Editing a minibinder against a biotin ligase

The target, biotin–[biotin carboxyl-carrier protein] ligase from Bacteria division WOR-3, possibly one domain of it: MVIGDKLYRFEEIGSTNEYAKSIALNADNGTVVFADTQTQGKGRFGKSWYSPPGGLYISVILKPSNPGLIPVMGGVSLCETLSRYDIIPGIKWPNDIMLNNKKIAGMLTENVDGTVVLGIGLNLNIQKFPEELASVASSVFLETKKHLDRFMIYQNLCSELDRFYSILESRRTSELLLLWRHYTIMLGRTVIITLPDRSIQGRVLDIDSRGALVIMLPDNKVERIIAGDCQIIR

The starting binder, 86 residues long: MELDGVARAGEDWGKFVFQVDGELFVIDLEALFDEKKVEELLSELDEEQRKVVEKAIKAIKSVKFEDGEEIFFYFDGDEIKLYRRR

Here is the predicted structure of the unmutated complex.
């Protein structure tokens, strides 16, 4: 299986994730939906993803044995792709890729009856963000002054995703987690994790073999957090 | 079998964190120098796991940590590999 062998490419679409979901049950494993722009791009927790020209917006249809590690695979793949261009981003668990303390990429994983749709938005060549986003989001271009070929980045990203998906499916989880630890900005940091029904504060110890963040609470108890919105507070 | 983890030295605290076959273990880094605490930890492991975790403990005890330094480790099927961050 080679991620990207089947490609649905659009100049404009509502959401690559929505299209990918509509075909997921009948699509080949590794099928990619790629759009130049999105009019209804999706983020986590009902948020939108600003998707103007210049960014990379894809969704990958996967049938993984370990769905919890798909965001880890995606994050490591994004970081490895950018590292080829001397751009060293950081991973903020669970789904955020950071450069100079601003978000340059995000992921959205959605499950369709056992099939996973991994949505990736990479702010590659975007030159301007709306005022309400400019303090928390940026692009590779804005942070580095590098204007990179979108389709070349897409091809390199598919190659990295294919490599790490193979590692994940071969149960070589430790190799993937080692790279996550290399790229993460969170180890040893104090965080607040916001869940739909509560917030938890603790120090980040690690990520576990199912992709959960492992934190130590003030009372020295350890919790495993599967999903949530993470803020580093120190 | 899989083993990976991190040892972190810290101003307020140090931790030795590892996962062996998906089960998470956390102890104070300083506890690695207490024979009773190490034996208590190892008593929770099967014989094969114990041998590999002992290798990891030995490897980590031989490393000099700077404050705040993180040393990652994993078992490659033969030996313990270490990786410094920074």
């Amino acid at each position: 299986m080679v991620i990207g062998d089947k490609l649905y490419r659009f100049e404009e679409i509502g959401s690559t994730n929505e299209y990918a979901k509509s075909i997921a049950l009948n699509a080949d494993n590794g099928t990619v939906v790629f759009a130049d722009t999105q009019t209804q791009g999706k983020g986590r927790f009902g948020k939108s993803w600003y998707s103007p020209p210049g960014g990379l917006y894809i969704s990958v249809i996967l049938k993984p044995s370990n769905p919890g590690l798909i965001p880890v695979m995606g994050g490591v793949s994004l970081c490895e792709t950018l590292s080829r261009y001397d751009i060293i981003p950081g991973i903020k668990w669970p789904n955020d890729i950071m450069l100079n303390n601003k978000k340059i990429a995000g992921m959205l994983t959605e499950n369709v009856d056992g099939t996973v749709v991994l949505g990736i938005g990479l702010n590659l060549n975007i030159q301007k963000f709306p005022e309400e986003l400019a303090s928390v989001a940026s692009s590779v271009f804005l942070e580095t002054k590098k204007h990179l070929d979108r389709f070349m980045i897409y091809q390199n990203l598919c190659s990295e995703l294919d490599r790490f998906y193979s590692i994940l499916e071969s149960r070589r989880t430790s190799e993937l987690l080692l790279l996550w630890r290399h790229y993460t900005i969170m180890l040893g940091r104090t965080v607040i994790i916001t869940l739909p029904d509560r917030s938890i504060q603790g120090r980040v110890l690690d990520i576990d073999s199912r992709g959960a963040l492992v934190i130590m609470l003030p009372d020295n108890k350890v919790e495993r957090i599967i999903a949530g919105d993470c803020q580093i507070i120190r | 079998m899989e083993l990976d983890g991190v040892a972190r030295a810290g101003e307020d605290w140090g931790k030795f964190v590892f996962q062996v076959d998906g089960e998470l273990f956390v102890i104070d880094l300083e506890a690695l120098f207490d024979e009773k605490k190490v034996e208590e930890l190892l008593s929770e492991l099967d014989e094969e796991q114990r041998k590999v975790v002992e290798k990891a403990i030995k490897a980590i005890k031989s490393v000099k940590f700077e404050d705040g330094e993180e040393i990652f480790f994993y078992f490659d099927g033969d030996e313990i590999k270490l990786y410094r961050r920074r």

The site combined a helical stretch of the target, from Thr173 to Tyr183, with nearby loops and strands, including residues Arg203 to Ser209 and Val214 to Arg224. Every structure and binding outcome here came from computational prediction, with nothing measured. Each mutant was built on the template, meaning the best design so far. The first template was the starting binder, which could not be placed on the target with confidence.

Mutant 1. D4E lengthened an acidic side chain in the binder's first strand, where Asp4 had no reliable contacts to read. For this variant, binding to the target probably deteriorated. Its placement was still uncertain, leaving no structural explanation, and the template stayed.

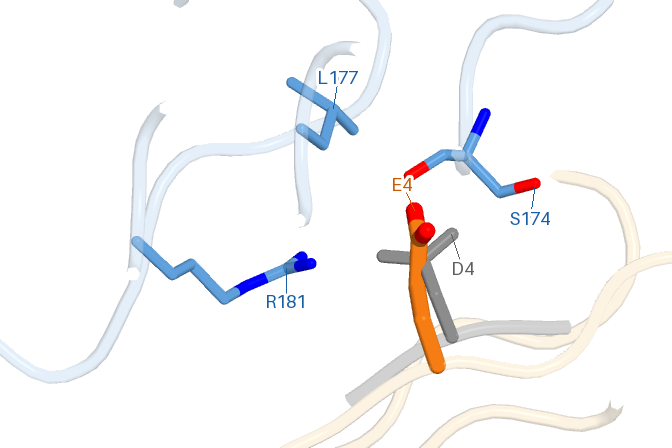
D4E near target Ser174, Leu177 and Arg181, with the old side chain gray, the new one orange and target residues blue. These views use one predicted model apiece and draw its polar contacts as dashes; the description keeps to bonds found in a majority of the models.

Mutant 2. D4F replaced the same aspartate with an aromatic ring. The variant was predicted to be a worse binder than the template. Again no dependable complex emerged to show why, and Asp4 was retained.

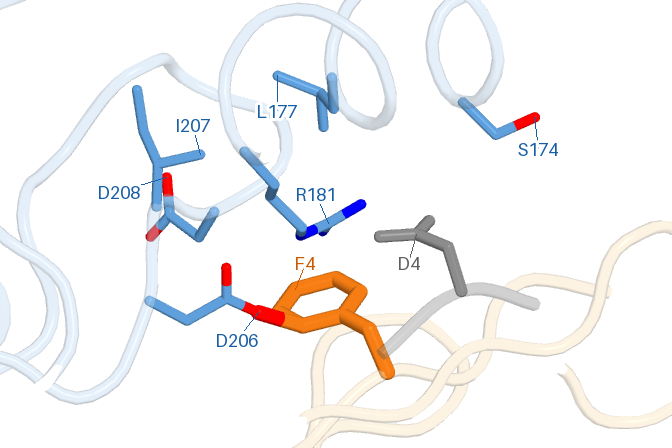
D4F with target Ser174, Leu177, Arg181 and Asp206 to Asp208.

Mutant 3. Y74I exchanged a tyrosine in the binder's fourth strand, also without assignable contacts, for a smaller, branched side chain. Predicted binding improved greatly. The binder now took a defined position, with Ile74 against target Ser174 and Glu175. Isoleucine suits strands, and its compact shape may have let the sheet settle against the target helix. This mutant became the template.

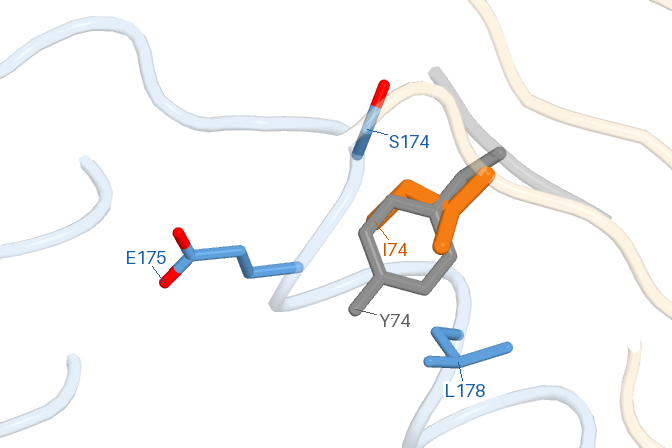
Y74I with target Ser174, Glu175 and Leu178.

Mutant 4. D76K reversed the charge of a binder loop residue that made no lasting contact with the target. The mutant was modelled as about equally effective. Lys76 formed a salt bridge with target Glu175, but exposed ion pairs often gain little over their interactions with water, which may explain the result. The edit was not kept.

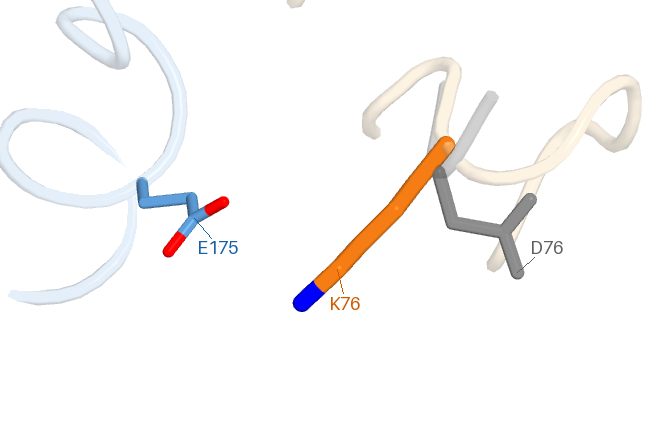
D76K with target Glu175.

Mutant 5. K15M removed the charge from a lysine in the binder's second strand that rested against target Met216. Compared with the template, the mutant showed a large loss of predicted affinity. The complex could no longer be modelled reliably, suggesting that a long, flexible side chain alone could not stand in for lysine. Lys15 stayed.

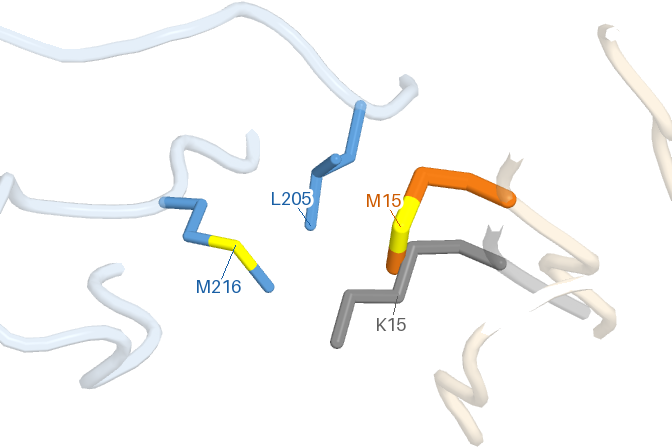
K15M with target Leu205 and Met216.

Mutant 6. G10R put a large, positive side chain on a binder loop glycine that had no consistent target contact. Binding probably deteriorated sharply, and the edit was dropped. Arg10 sat near target Arg203, while binder Glu2 lost its packing on target Thr173 and binder Gln19 its packing on target Ser209. Repulsion between the arginines was a likely cause, though losing glycine's backbone freedom could also have mattered.

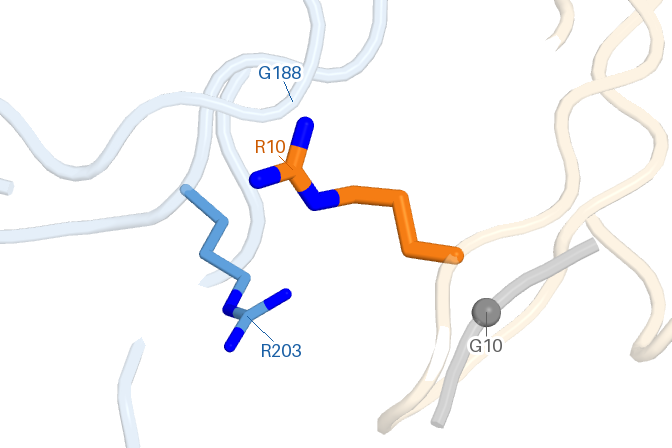
G10R with target Gly188 and Arg203.

Mutant 7. E70A shortened a glutamate in the binder's fourth strand that lay against target Leu187. The variant was predicted to be a far worse binder, so Glu70 stayed. Ala70 kept no stable contact. Binder Arg85 gained packing on target His182, but binder Arg8 lost its hydrogen bond to the backbone of target Leu205, and binder Gln19 left target Ser209. Glutamate's reach apparently helped to seat the wider interface.

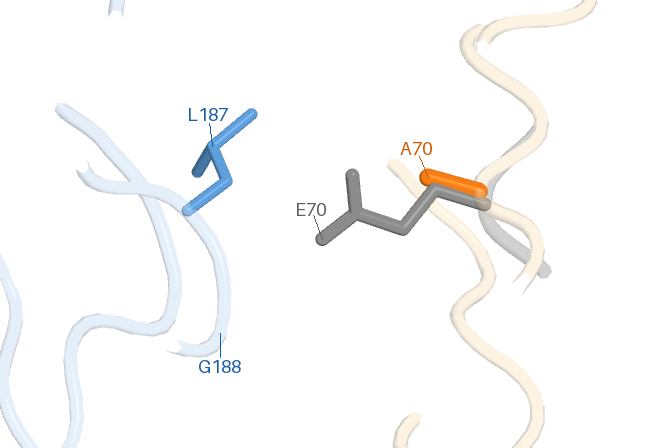
E70A with target Leu187 and Gly188.

Mutant 8. E2I placed a hydrophobic residue near the binder's N-terminus. Glu2 had packed against target Arg172 and Thr173 and hydrogen-bonded to the Thr173 and Ser174 backbone and the Ser174 side chain. Predicted binding worsened, and the template stood. Ile2 only grazed target Arg171, Thr173 and Ser174. A carboxylate suits the exposed backbone NH groups at the start of a helix, and isoleucine presumably had nothing to replace those bonds.

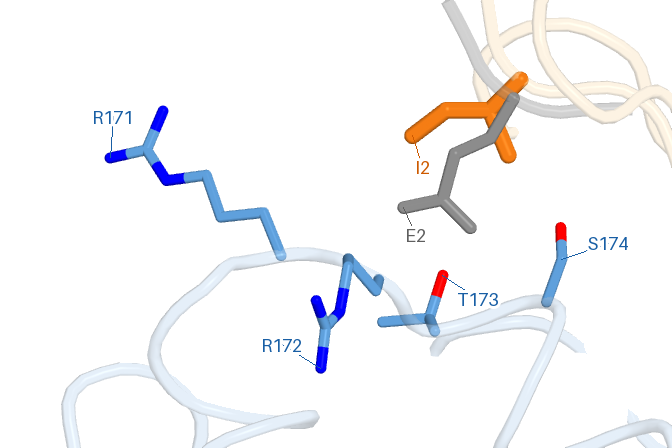
E2I with target Arg171, Arg172, Thr173 and Ser174.

Mutant 9. Y83L removed the ring from a tyrosine in the binder's fifth strand that contacted target Leu178. The mutant was modelled as a much weaker binder and was set aside. Leu83 made no persistent contact, probably because it was too short. Binder Val17 gained packing on target Leu205, but the bond from binder Arg8 to that residue's backbone disappeared.

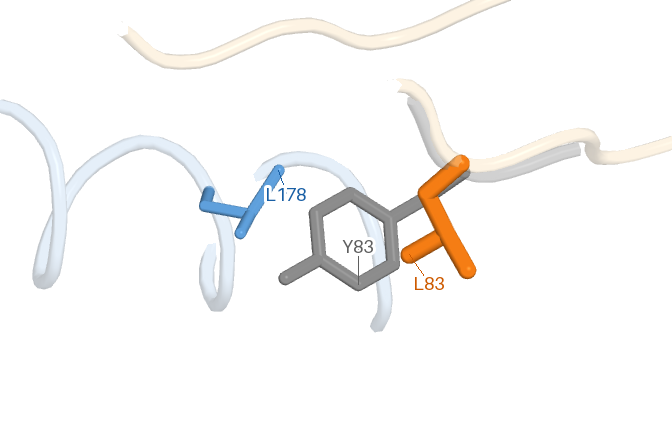
Y83L with target Leu178.

Mutant 10. Y83F removed only the hydroxyl from the same tyrosine beside target Leu178. Compared with the template, it showed essentially no change in predicted affinity. Phe83 preserved the contact, so, taken with the leucine result, the ring appeared to matter and the hydroxyl to be dispensable. The template kept Tyr83.

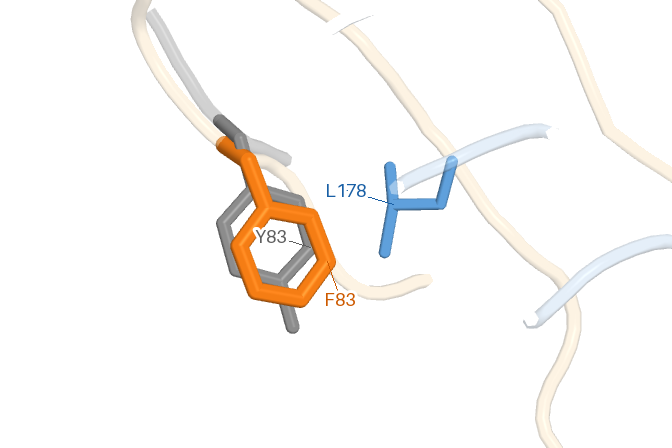
Y83F with target Leu178.

Mutant 11. K15V put a short, branched side chain in place of the binder lysine lying on target Met216. Binding probably deteriorated severely. As with methionine, there was no trustworthy placement to inspect, and valine's preference for strands evidently did not compensate. The edit was discarded.

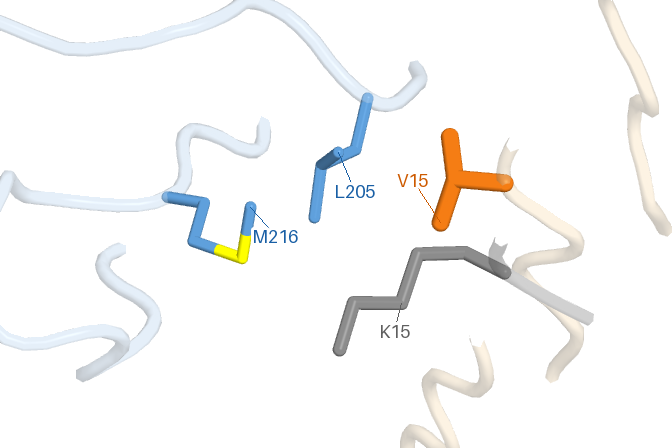
K15V with target Leu205 and Met216.

Mutant 12. I74F brought a ring back to binder position 74, where isoleucine met target Ser174 and Glu175. The variant was predicted to be a far worse binder, and Ile74 stayed. Phe74 touched target Ser174 and Leu178, while binder Glu2, Arg8 and Val26 lost contacts with target Arg172, Leu205 and Val222, respectively. Since tyrosine had also fared poorly here, a ring may have been too bulky for the binder to sit properly.

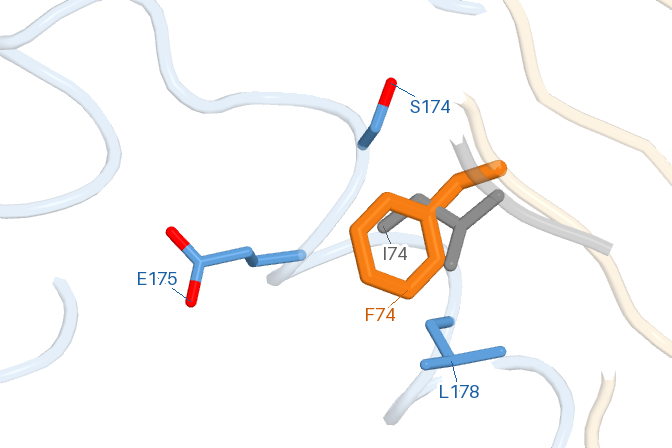
I74F with target Ser174, Glu175 and Leu178.

Mutant 13. F72Y added a hydroxyl to a ring in the binder's fourth strand that packed against target Leu178, Arg181 and Leu187. Predicted binding improved, and this mutant became the template. Tyr72 kept the first two contacts and traded Leu187 for target His182, to which it also hydrogen-bonded. Binder Glu2 and Val6 gained packing on target Ser174 and Arg181, respectively, and binder Glu70 bonded to the target's Gly188 backbone. The hydroxyl likely added a polar anchor while the ring still covered the helix.

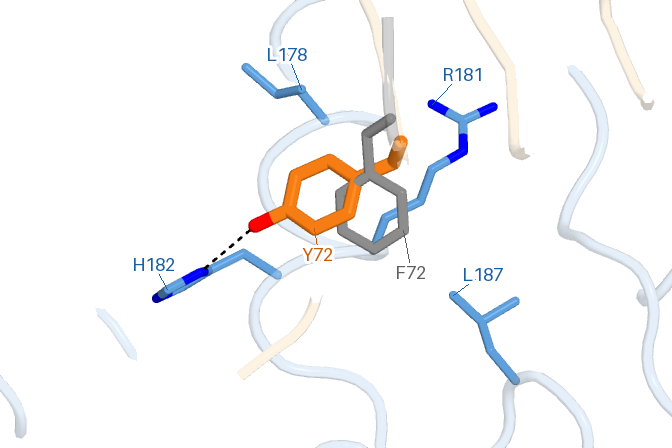
F72Y with target Leu178, Arg181, His182 and Leu187.

Mutant 14. D4S removed the charge from binder Asp4, which in this template lay against target Ser174 and Arg181, with a hydrogen bond to the first and a salt bridge to the second. The mutant was modelled as a weaker binder and was not kept. Ser4 managed only a hydrogen bond to Arg181. Elsewhere, binder Arg8 gained packing on target Gly188, and target Ser209 exchanged packing with binder Gln19 for a bond to the binder's Gly22 backbone. Aspartate probably suited this spot by engaging both partners at once.

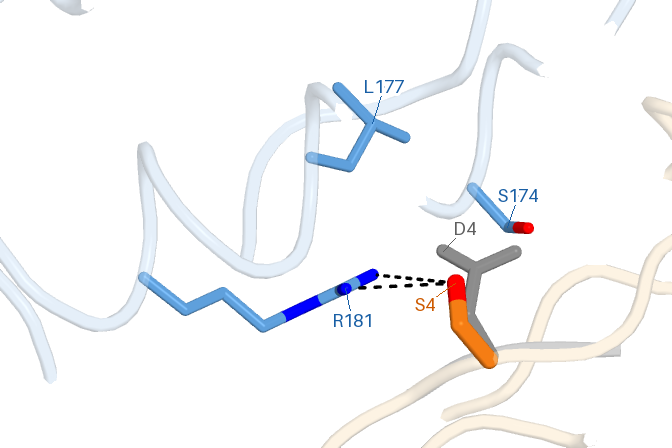
D4S with target Ser174, Leu177 and Arg181.

Mutant 15. V26W greatly enlarged a valine in the binder's third strand that touched target Leu205 and Val222. The mutant showed a loss of predicted affinity, so Val26 stayed. Trp26 kept both contacts and added target Met216, and binder Arg8 and Gly22 gained the same contacts as in D4S. However, binder Val6, Gln19 and Leu24 lost their packing on target Asp206, Ser209 and Arg224, respectively. The large ring may have pushed its neighbours off the surface.

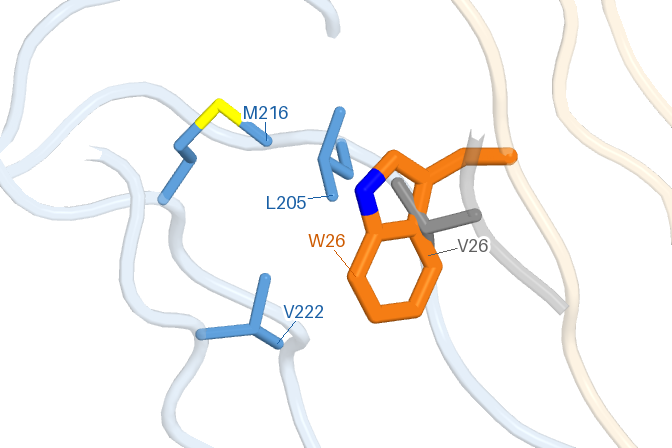
V26W with target Leu205, Met216 and Val222.

Mutant 16. K15L substituted leucine for binder Lys15, which now lay across target Leu205 and Met216. Binding probably deteriorated steeply, and the template was unchanged. Once more the binder had no well-defined position. Three hydrophobic replacements had now fared alike despite hydrophobic partners, which suggested a role for lysine's charged tip, although the contacts did not reveal one.

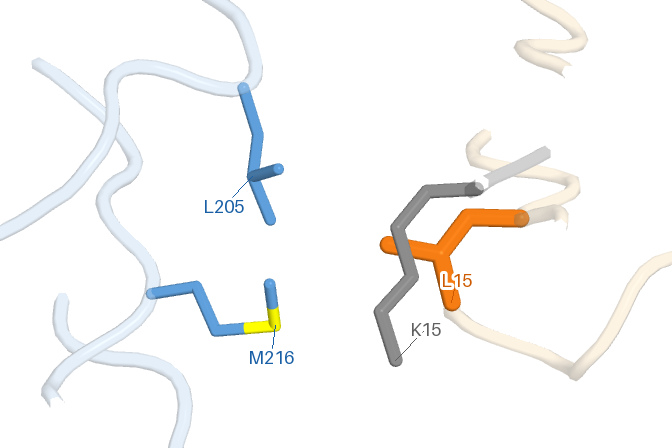
K15L with target Leu205 and Met216.

Mutant 17. R85K kept the positive charge near the binder's C-terminus, where Arg85 touched target Leu187 and hydrogen-bonded to the backbone of target Thr184. The variant was predicted to be a better binder than the template and replaced it. Lys85 bonded to the backbone of target Arg181, His182 and Thr184. Its compact ammonium group probably fitted among the carbonyls at the end of the helix better than arginine's broad, flat tip.

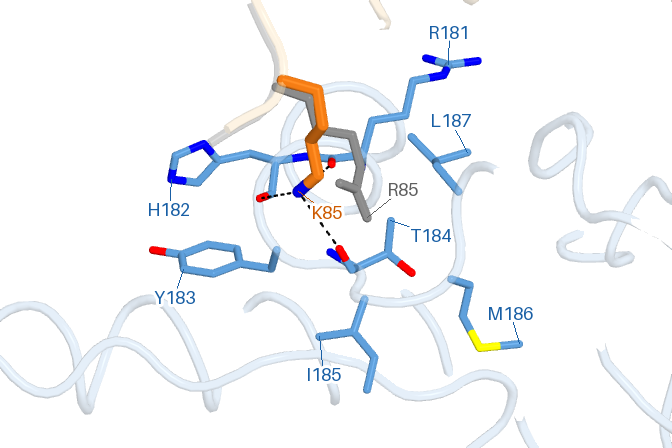
R85K with target residues Arg181 to Leu187.

The best design overall carried Y74I/F72Y/R85K. It had a confidently modelled interface and was predicted to bind far better than the starting binder.

Its sequence: MELDGVARAGEDWGKFVFQVDGELFVIDLEALFDEKKVEELLSELDEEQRKVVEKAIKAIKSVKFEDGEEIYFIFDGDEIKLYRKR

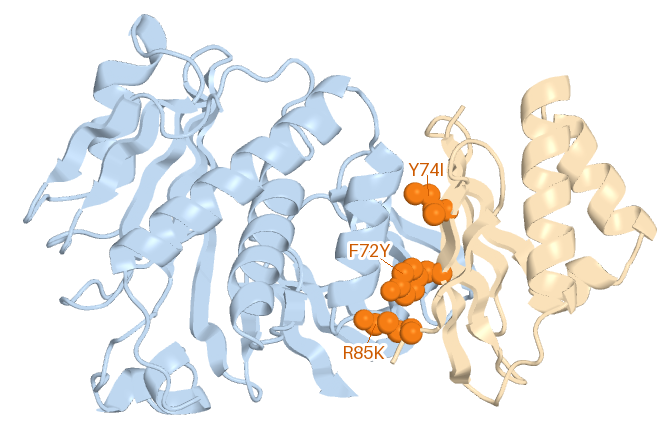
The final complex, with the target pale blue, the binder pale orange and side chains that differ from the start as orange spheres.

Along the target helix, the predictions favored a binder with polar anchors at both ends: Glu2 and Asp4 around target Ser174, with Asp4 also pairing with target Arg181, and Lys85 at the far end. Between them, they favored a compact isoleucine at binder position 74, a tyrosine at 72 to reach target His182, and an aromatic ring at 83 over target Leu178. Binder Glu70 supplied the reach to target Leu187 and Gly188.

On the target's strands, the predictions favored lysine at binder position 15 and a small hydrophobic residue, valine, at 26. Binder Val6, Trp13, Val17, Gln19, Gly22 and Leu24 also contributed contacts, but were never edited. The changes to avoid were rings at binder position 74, tryptophan at 26, hydrophobic replacements at 2 or 15, shorter side chains at 4, 70 or 83, and arginine at 10, beside target Arg203.